# Editing an antibody against a Pseudomonas HIT family protein

The starting design is an antibody Fv whose heavy-chain and light-chain loops rest mainly against loops of its target, a HIT family protein from Pseudomonas.

Target: MKIDPAFILHETEHWQLNHHLASRLPGYLMLGAKTPAHSLAHMPPAALAELGGLMAMTQRVMEAHLHPKWLYISRYGHMPGLPLHFHFIPVYDWVEQLFWRDERYRVLQ

Starting design: VH: QVQLQQSAAELARPGASVKMSCKASGYTFTDTSIHWVKQRPGQGLEWIGYIEPYSGYTEYNQNFKDKTTLTADKSSSTAYMQLNSLTSEDSAVYYCARVEWYSAMHYWGQGTLVTVSA VL: DIVLTQSPASLAVSLGQRATISCRASESLSFFGISFVNWFQQTPGQPPKLLIYGASNLASGVPARFSGSGSGTDFSLNIHPMEEDDTAMYFCQQNMDWPLTFGGGTKLEIK

In silico complex, binder last:
């Protein structure tokens, strides 16, 4: 799946940070691996070494620009059609009210 | 330019083994996975499995797990598939395909024909 | 395993007309607005060629007369206008779940 360059916010040797391709939630970001590994256990050490700093940087940027009530970082989806990636899901007060009423999200309570 | 060059056709007897190769060029071999696909004459496509060349990690379609072994040699940028205990059901063209981190099989080898006959 | 059922198995279309090939999945191939369906063209003696990925995205170098649509369990490949070079086998393929699976194929010919 080709990512429109306009959606790409940051890129390193091993990772790419971009806007979520299909979500209408403002500021929902994806941090995707550039390697084909479908498990963190199979990642090169250099890719793993970048990961913690990138997650922290992503959270700082989201807090500074979006001011979410809180931020969920999760690895959902095991679909072969996508690279390994992390979801950065900002929760705003108005989203929180919808979020907790929606059965699809009850697992996060 | 990305290329996947597969090894020559194989003629084998039942019960034998064959090992075919898929040599990659034009990209960094460890940046993508190599998938293998079977096509019997006049029939559809069947996914065999894949290998992640950096780690050597493999996954197999359950139908092929006892039939096949996938390996990769990073130094020669070559993926291999070995078929064991050949039967007439194994007579097919076998393709390797590069799957990019964006998930599509954009680049295919030309195929290796395996013919199993008594 | 996700089963993909293509229809029709064979289709003859007049030059310049529209060809439509259907692919039905045993389970949803859509997740949060993303559809995990690819379409391949294969001419005799050649490897498959990617036409459409993600149900509707045209692969590089593929003519605009090819298009894909659908969601959930029902997907279509459309060719309009039909040209002589489009005589081939067509396969849908899912990358929603392991193992990857292909449809049984549709033979497309000029009528």

All structures and binding effects here come from a prediction model, not from experiments. Numbering is sequential along each chain and follows no antibody scheme.

Heavy-chain CDR-H2 lies along target A37, H38 and H42 to P45, while CDR-H3 reaches target M1 to I3 and K34. The light-chain loops gather around target M79 to L82. Each step edits the reference, the best design so far.

## Heavy-chain E to L at position 52, Y to M at 57, Y to F at 102; light-chain F to P at 31

Heavy-chain E52 and Y102 hydrogen-bond to the target backbone at H38 and M1, heavy-chain Y57 meets target H42, and light-chain F31 meets target M79. What comes of removing polar groups and adding a proline?

Predicted binding is weaker, and the reference stays. No reliable pose emerges. Leucine cannot make the glutamate's hydrogen bond, one possible cause among several.

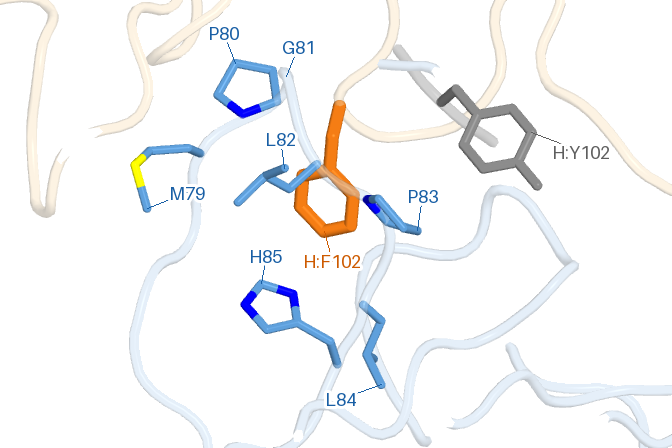
Heavy-chain Y to F at position 102, overlaid on the earlier pose, with the old side chain gray, the new orange and target M79 to H85 blue. In every panel, a dashed line is a polar contact in that particular model; only those that persist from model to model count as bonds in the text.

## Light-chain G to F at position 33, L to D at 100

Light-chain G33 grazes target A22, and light-chain L100 rests against target P80. How do a ring and an acid fare here?

They are predicted to weaken binding greatly and are dropped. The binder's placement is uncertain, but a charge against nonpolar proline may be costly, as may bulk replacing a flexible glycine.

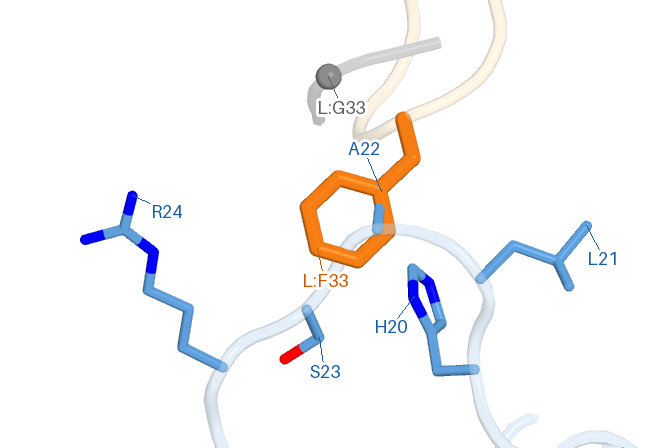
Light-chain G to F at position 33, overlaid on the earlier pose beside target H20 to R24.

## Heavy-chain Y to N at position 102; light-chain N to D at 95

Heavy-chain Y102 covers target M1 to I3, and light-chain N95 shares a backbone hydrogen bond with target G81. What happens when one shrinks and the other gains a charge?

Predicted binding is essentially unchanged, so the reference stays. Light-chain D95 keeps the backbone bond and adds a salt bridge to target K2, while heavy-chain N102 touches only target M1 and loses its hydrogen bond. Gain and loss may cancel.

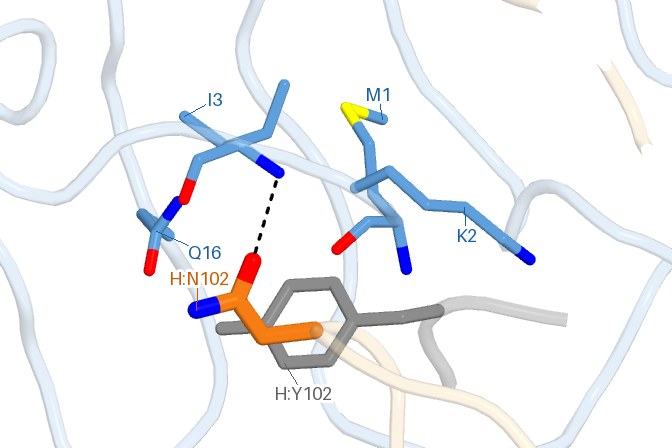
Heavy-chain Y to N at position 102, with target M1, K2, I3 and Q16.

## Light-chain F to D at position 32, D to K at 97

Light-chain F32 only brushes target A22, as light-chain D97 does target H78 and P80. What does rearranging charge at these margins do?

It is expected to enhance affinity, and both edits enter the reference. Light-chain D32 contacts target H20 and hydrogen-bonds to it, whereas light-chain K97 remains peripheral. The carboxylate–histidine pairing is a plausible reason, though neither edit is tested alone.

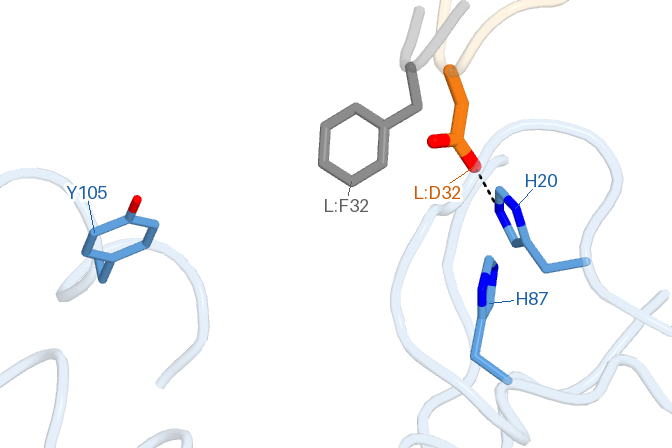
Light-chain F to D at position 32, with target H20, H87 and Y105.

## Heavy-chain S to R at position 33, E to H at 52, Y to F at 102, S to G at 103

Heavy-chain S33 and S103 skim target P36 and M1, while heavy-chain E52 and Y102 bond to the target backbone. What follows from editing all three heavy-chain loops?

Predicted binding is much weaker, and the edits are discarded. Without a dependable pose, we can only suppose that arginine crowds target P36 or that histidine poorly replaces the acid.

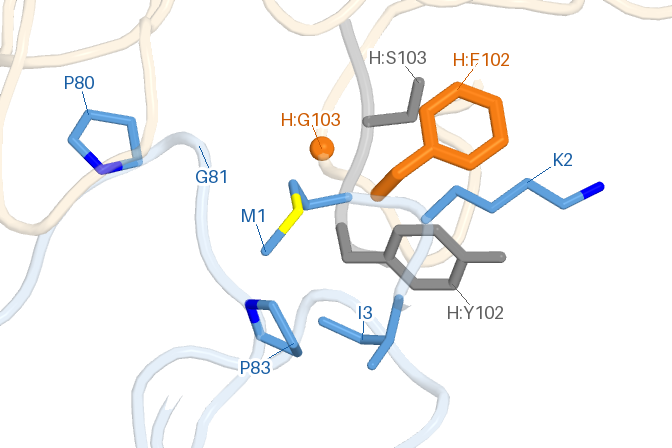
Heavy-chain Y to F at position 102 and S to G at 103, with target M1 to I3, P80, G81 and P83.

## Heavy-chain S to R at position 33; light-chain I to L at 34, K to S at 97, L to K at 100

Heavy-chain S33 and light-chain K97 hardly reach the target. Light-chain I34 contacts target M1 and L82, and light-chain L100 contacts target P80. How does a set with two new basic residues fare?

It is expected to reduce affinity sharply, so the reference holds. The pose is unresolved, but two suspects recur: arginine near target P36 and a charge near target P80.

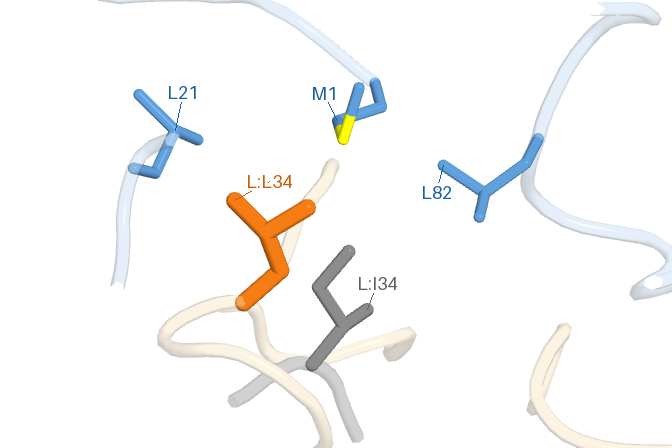
Light-chain I to L at position 34, with target M1, L21 and L82.

## Heavy-chain E to T at position 100; light-chain N to D at 57

Neither residue touches the target consistently. Does moving a negative charge from CDR-H3 to CDR-L2 matter?

Predicted binding is about the same, and neither edit is kept. The replacements also lack steady contacts, which probably explains the indifference.

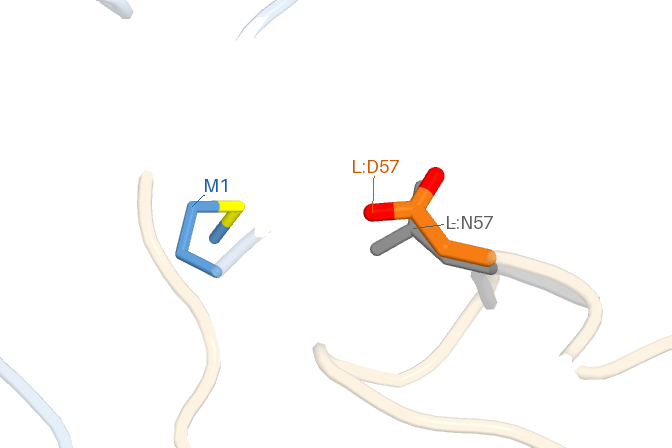
Light-chain N to D at position 57, with target M1.

## Heavy-chain Y to V at position 54, S to Q at 55; light-chain D to L at 32, W to F at 98

Heavy-chain Y54 and S55 line target H42 to P45, light-chain D32 bonds to target H20, and light-chain W98 spans target H38 and P80. What if all four are reshaped?

Predicted binding is greatly reduced, and the reference stands. No trustworthy pose shows why. Leucine cannot keep the bond to target H20, and smaller replacements for two aromatics probably cover less surface.

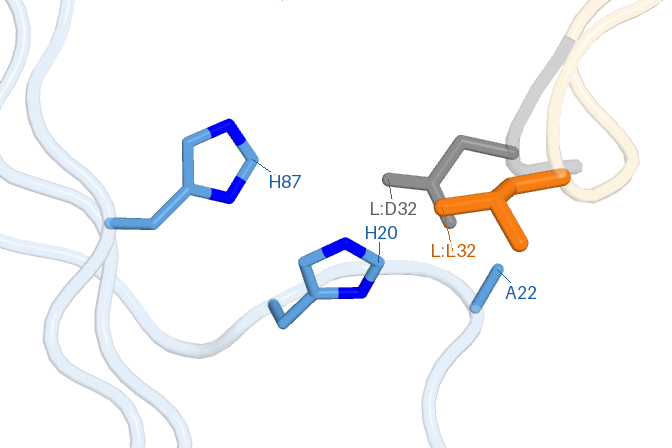
Light-chain D to L at position 32, overlaid on the earlier pose with target H20, A22 and H87.

## Heavy-chain D to Y at position 31; light-chain G to M at 54, M to W at 96, W to M at 98

Heavy-chain D31 grazes target K34 and P36, and light-chain G54 grazes target M1. Light-chain M96 meets target M79, and light-chain W98 meets target H38 and P80. What does redistributing bulk do?

It is predicted to weaken binding and is set aside. Heavy-chain Y31 reaches target H14, and light-chain M54 and W96 contact target M1 and M79. Light-chain M98, however, loses target H38, which may outweigh the additions.

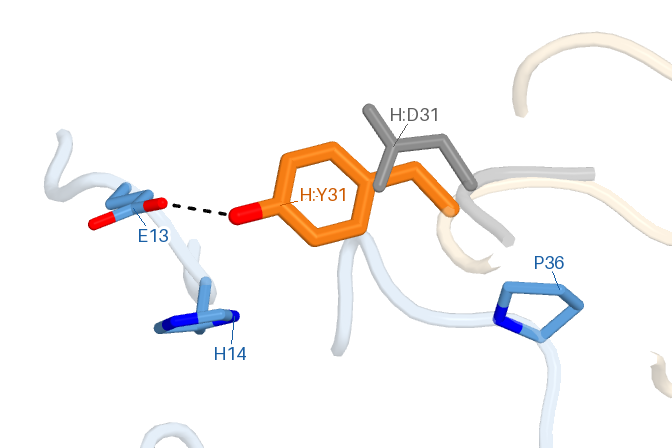
Heavy-chain D to Y at position 31, with target E13, H14 and P36.

## Heavy-chain Y to M at position 57, Y to F at 102; light-chain I to Y at 34, L to Y at 100

Heavy-chain Y57 touches target H42, and heavy-chain Y102 touches target M1, K2 and P83. Light-chain I34 meets target M1 and L82, and light-chain L100 meets target P80. What if the tyrosines switch chains?

Predicted binding is weaker, leaving the reference in place. Light-chain Y100 gains a hydrogen bond to the target P80 backbone, but light-chain Y34 loses target L82, and heavy-chain F102 loses target K2 and the backbone bond to M1. These losses may add up.

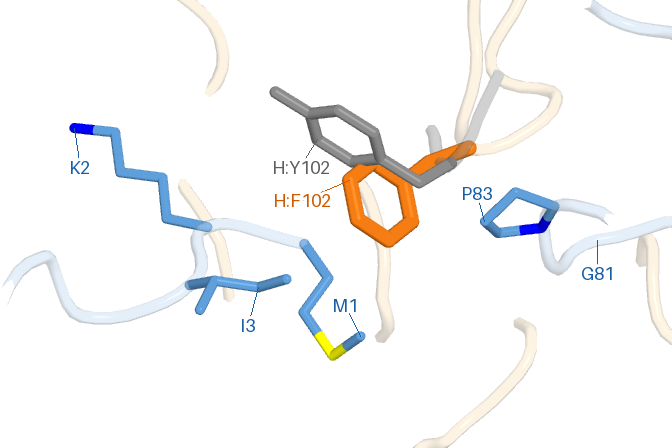
Heavy-chain Y to F at position 102, with target M1 to I3, G81 and P83.

## Heavy-chain S to N at position 33, E to T at 100, H to D at 106; light-chain M to F at 96

Heavy-chain S33 skims target P36, heavy-chain E100 and H106 have no steady contact, and light-chain M96 lies against target M79. Where does this combination lead?

Predicted binding is improved, and all four edits join the reference. Heavy-chain N33 hydrogen-bonds to the target P36 backbone, light-chain F96 keeps target M79, and heavy-chain Y50 now meets target H38. Asparagine may offer the reach serine lacks without arginine's bulk, though its contribution is not isolated.

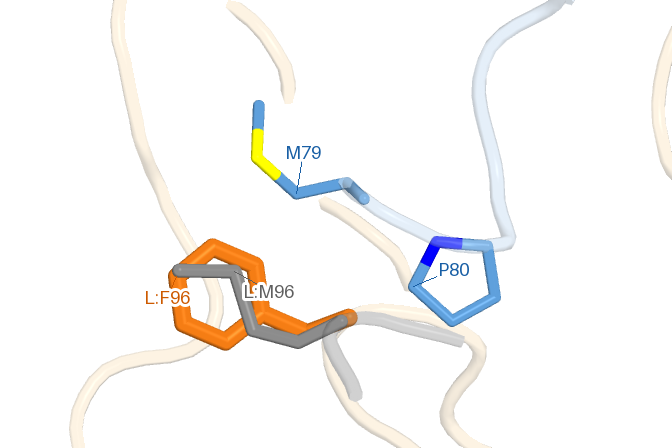
Light-chain M to F at position 96, with target M79 and P80.

## Heavy-chain D to W at position 31, S to N at 55; light-chain F to I at 31, G to Q at 33

Heavy-chain D31 and light-chain G33 brush target P36 and A22, while heavy-chain S55 and light-chain F31 contact target H42 and M79. What comes of mostly larger side chains?

They are expected to reduce affinity and are not kept. Heavy-chain W31 reaches target E13 and H14, and light-chain Q33 settles against target A22. Yet heavy-chain Y50 and Y54 lose target H38 and M43, and heavy-chain E52 shifts a hydrogen bond from target H42 to H38, suggesting a disturbed CDR-H2.

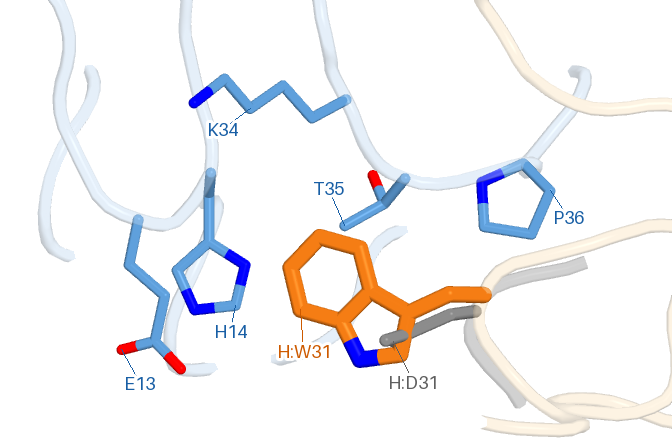
Heavy-chain D to W at position 31, with target E13, H14 and K34 to P36.

## Heavy-chain S to A at position 55, S to R at 103

In the reference, these serines contact target H42 and G81, respectively. What happens when one loses its hydroxyl and the other becomes long and basic?

The pair is predicted to strengthen binding and is carried forward. Heavy-chain R103 hydrogen-bonds to target H38 and to the target backbone at P36, A37 and L82. Heavy-chain A55 keeps target H42, and light-chain D32 gains a salt bridge to target R104. Arginine's several donors probably tie two target loops together, though alanine may also contribute.

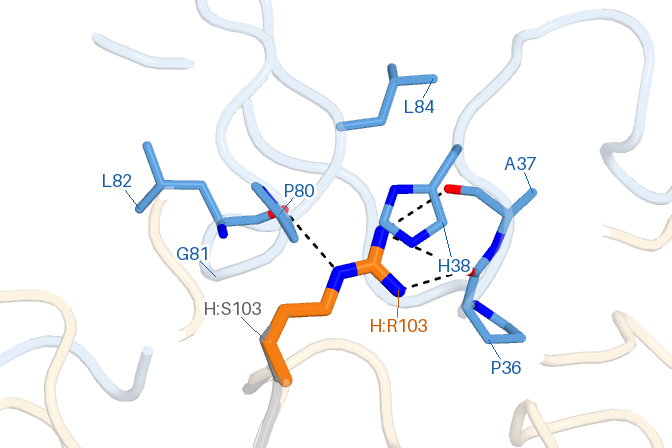
Heavy-chain S to R at position 103, with target P36 to H38 and P80 to L82.

## Light-chain F to H at position 31, S to N at 35

Light-chain F31 leans on target M79, and light-chain S35 grazes target M1. Do a polar ring and an amide make a difference?

Predicted binding is effectively unchanged, as is the reference. Both replacements retain those contacts, so histidine's flat ring apparently serves against methionine too.

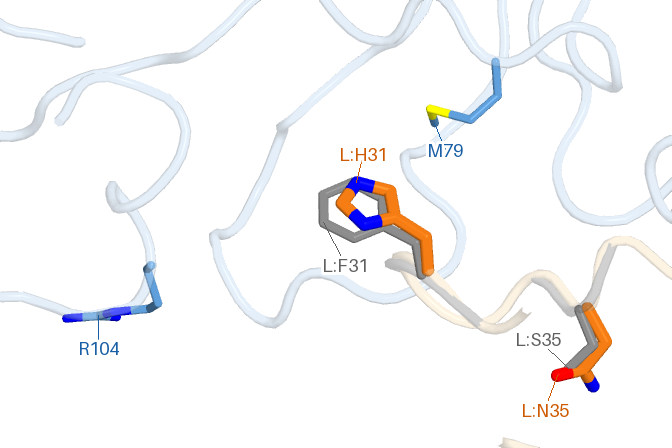
Light-chain F to H at position 31 and S to N at 35, with target M79 and R104.

## Heavy-chain Y to E at position 50, Y to L at 57; light-chain F to Y at 36, N to D at 57

Heavy-chain Y50 and Y57 meet target H38 and H42. Light-chain F36 covers target M79, G81 and L82, and light-chain N57 skims target M1. How do fewer rings and more acids fare?

Predicted binding is far weaker, and the edits are dropped. Heavy-chain E50 bonds to target H38, and heavy-chain L57 and light-chain Y36 keep their partners, but heavy-chain E52 loses target H42. The contacts hardly explain so large a fall; burying a second acid near heavy-chain E52 might.

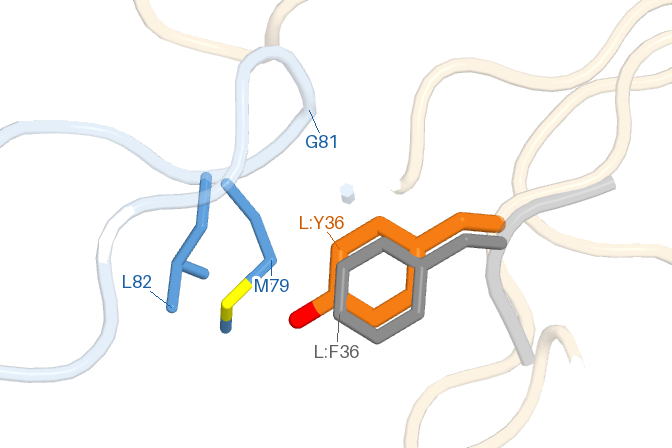
Light-chain F to Y at position 36, with target M79, G81 and L82.

## Heavy-chain Y to H at position 57, R to I at 103; light-chain F to H at 31, F to K at 96

Heavy-chain Y57 touches target H42, heavy-chain R103 bridges two target loops, and both light-chain phenylalanines contact target M79. What if the arginine turns nonpolar and the others more polar?

Predicted binding is reduced, so the reference remains. Heavy-chain I103 only brushes target M1, while the other three keep their partners. Losing arginine's hydrogen bonds is a likely cause, although it is not tested separately.

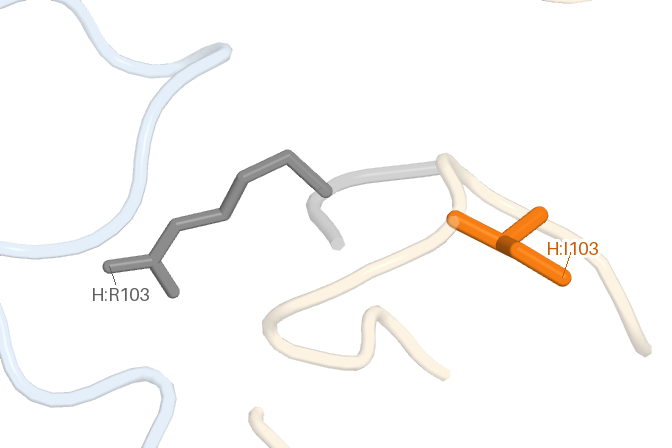
Heavy-chain R to I at position 103, with the old binder overlaid on the new pose and no target residue near enough to draw.

## Light-chain F to H at position 31, I to L at 34

Light-chain F31 contacts target M79, and light-chain I34 now sits against target L21. What does histidine do alongside a differently branched hydrophobic residue?

Affinity is expected to stay about level, and neither edit is kept. Both contacts persist and light-chain L34 adds target M1. The salt bridge to target R104 disappears, suggesting it is dispensable.

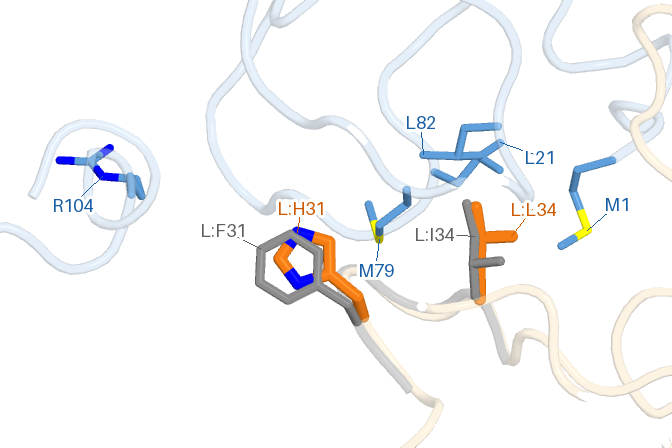
Light-chain I to L at position 34 and F to H at 31, with target M1, L21, M79, L82 and R104.

## The final design and what the predictions favor

The best design overall is: VH: QVQLQQSAAELARPGASVKMSCKASGYTFTDTNIHWVKQRPGQGLEWIGYIEPYAGYTEYNQNFKDKTTLTADKSSSTAYMQLNSLTSEDSAVYYCARVTWYRAMDYWGQGTLVTVSA VL: DIVLTQSPASLAVSLGQRATISCRASESLSFDGISFVNWFQQTPGQPPKLLIYGASNLASGVPARFSGSGSGTDFSLNIHPMEEDDTAMYFCQQNFKWPLTFGGGTKLEIK

It carries heavy-chain N33, A55, T100, R103 and D106 and light-chain D32, F96 and K97. Its predicted binding is far stronger than the starting design's, with moderate confidence in the modelled interface.

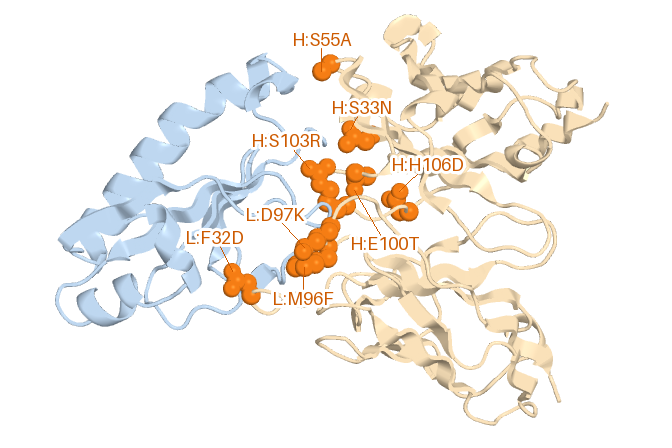
The final complex, with the target pale blue, the binder pale orange and side chains that differ from the start as orange spheres.

The predictions favor a binder that grips two target loops, P36 to H38 and M79 to L82. Polar side chains with suitable reach supply the hydrogen bonds: heavy-chain R103 between the loops, heavy-chain N33 at target P36, heavy-chain E52 at target H38 and H42, and light-chain D32 at target H20.

Around them, the predictions favor aromatics at heavy-chain 50, 54 and 57, with light-chain F36, F96, W98 and L100 covering the target's M79 loop. Light-chain 31 tolerates histidine as well as phenylalanine.

They disfavor sets that put a charge at light-chain 100, arginine at heavy-chain 33, an acid at heavy-chain 50 or a large ring at heavy-chain 31, and sets that replace heavy-chain E52, heavy-chain R103 or light-chain W98. Because every step combines edits, each preference remains an inference.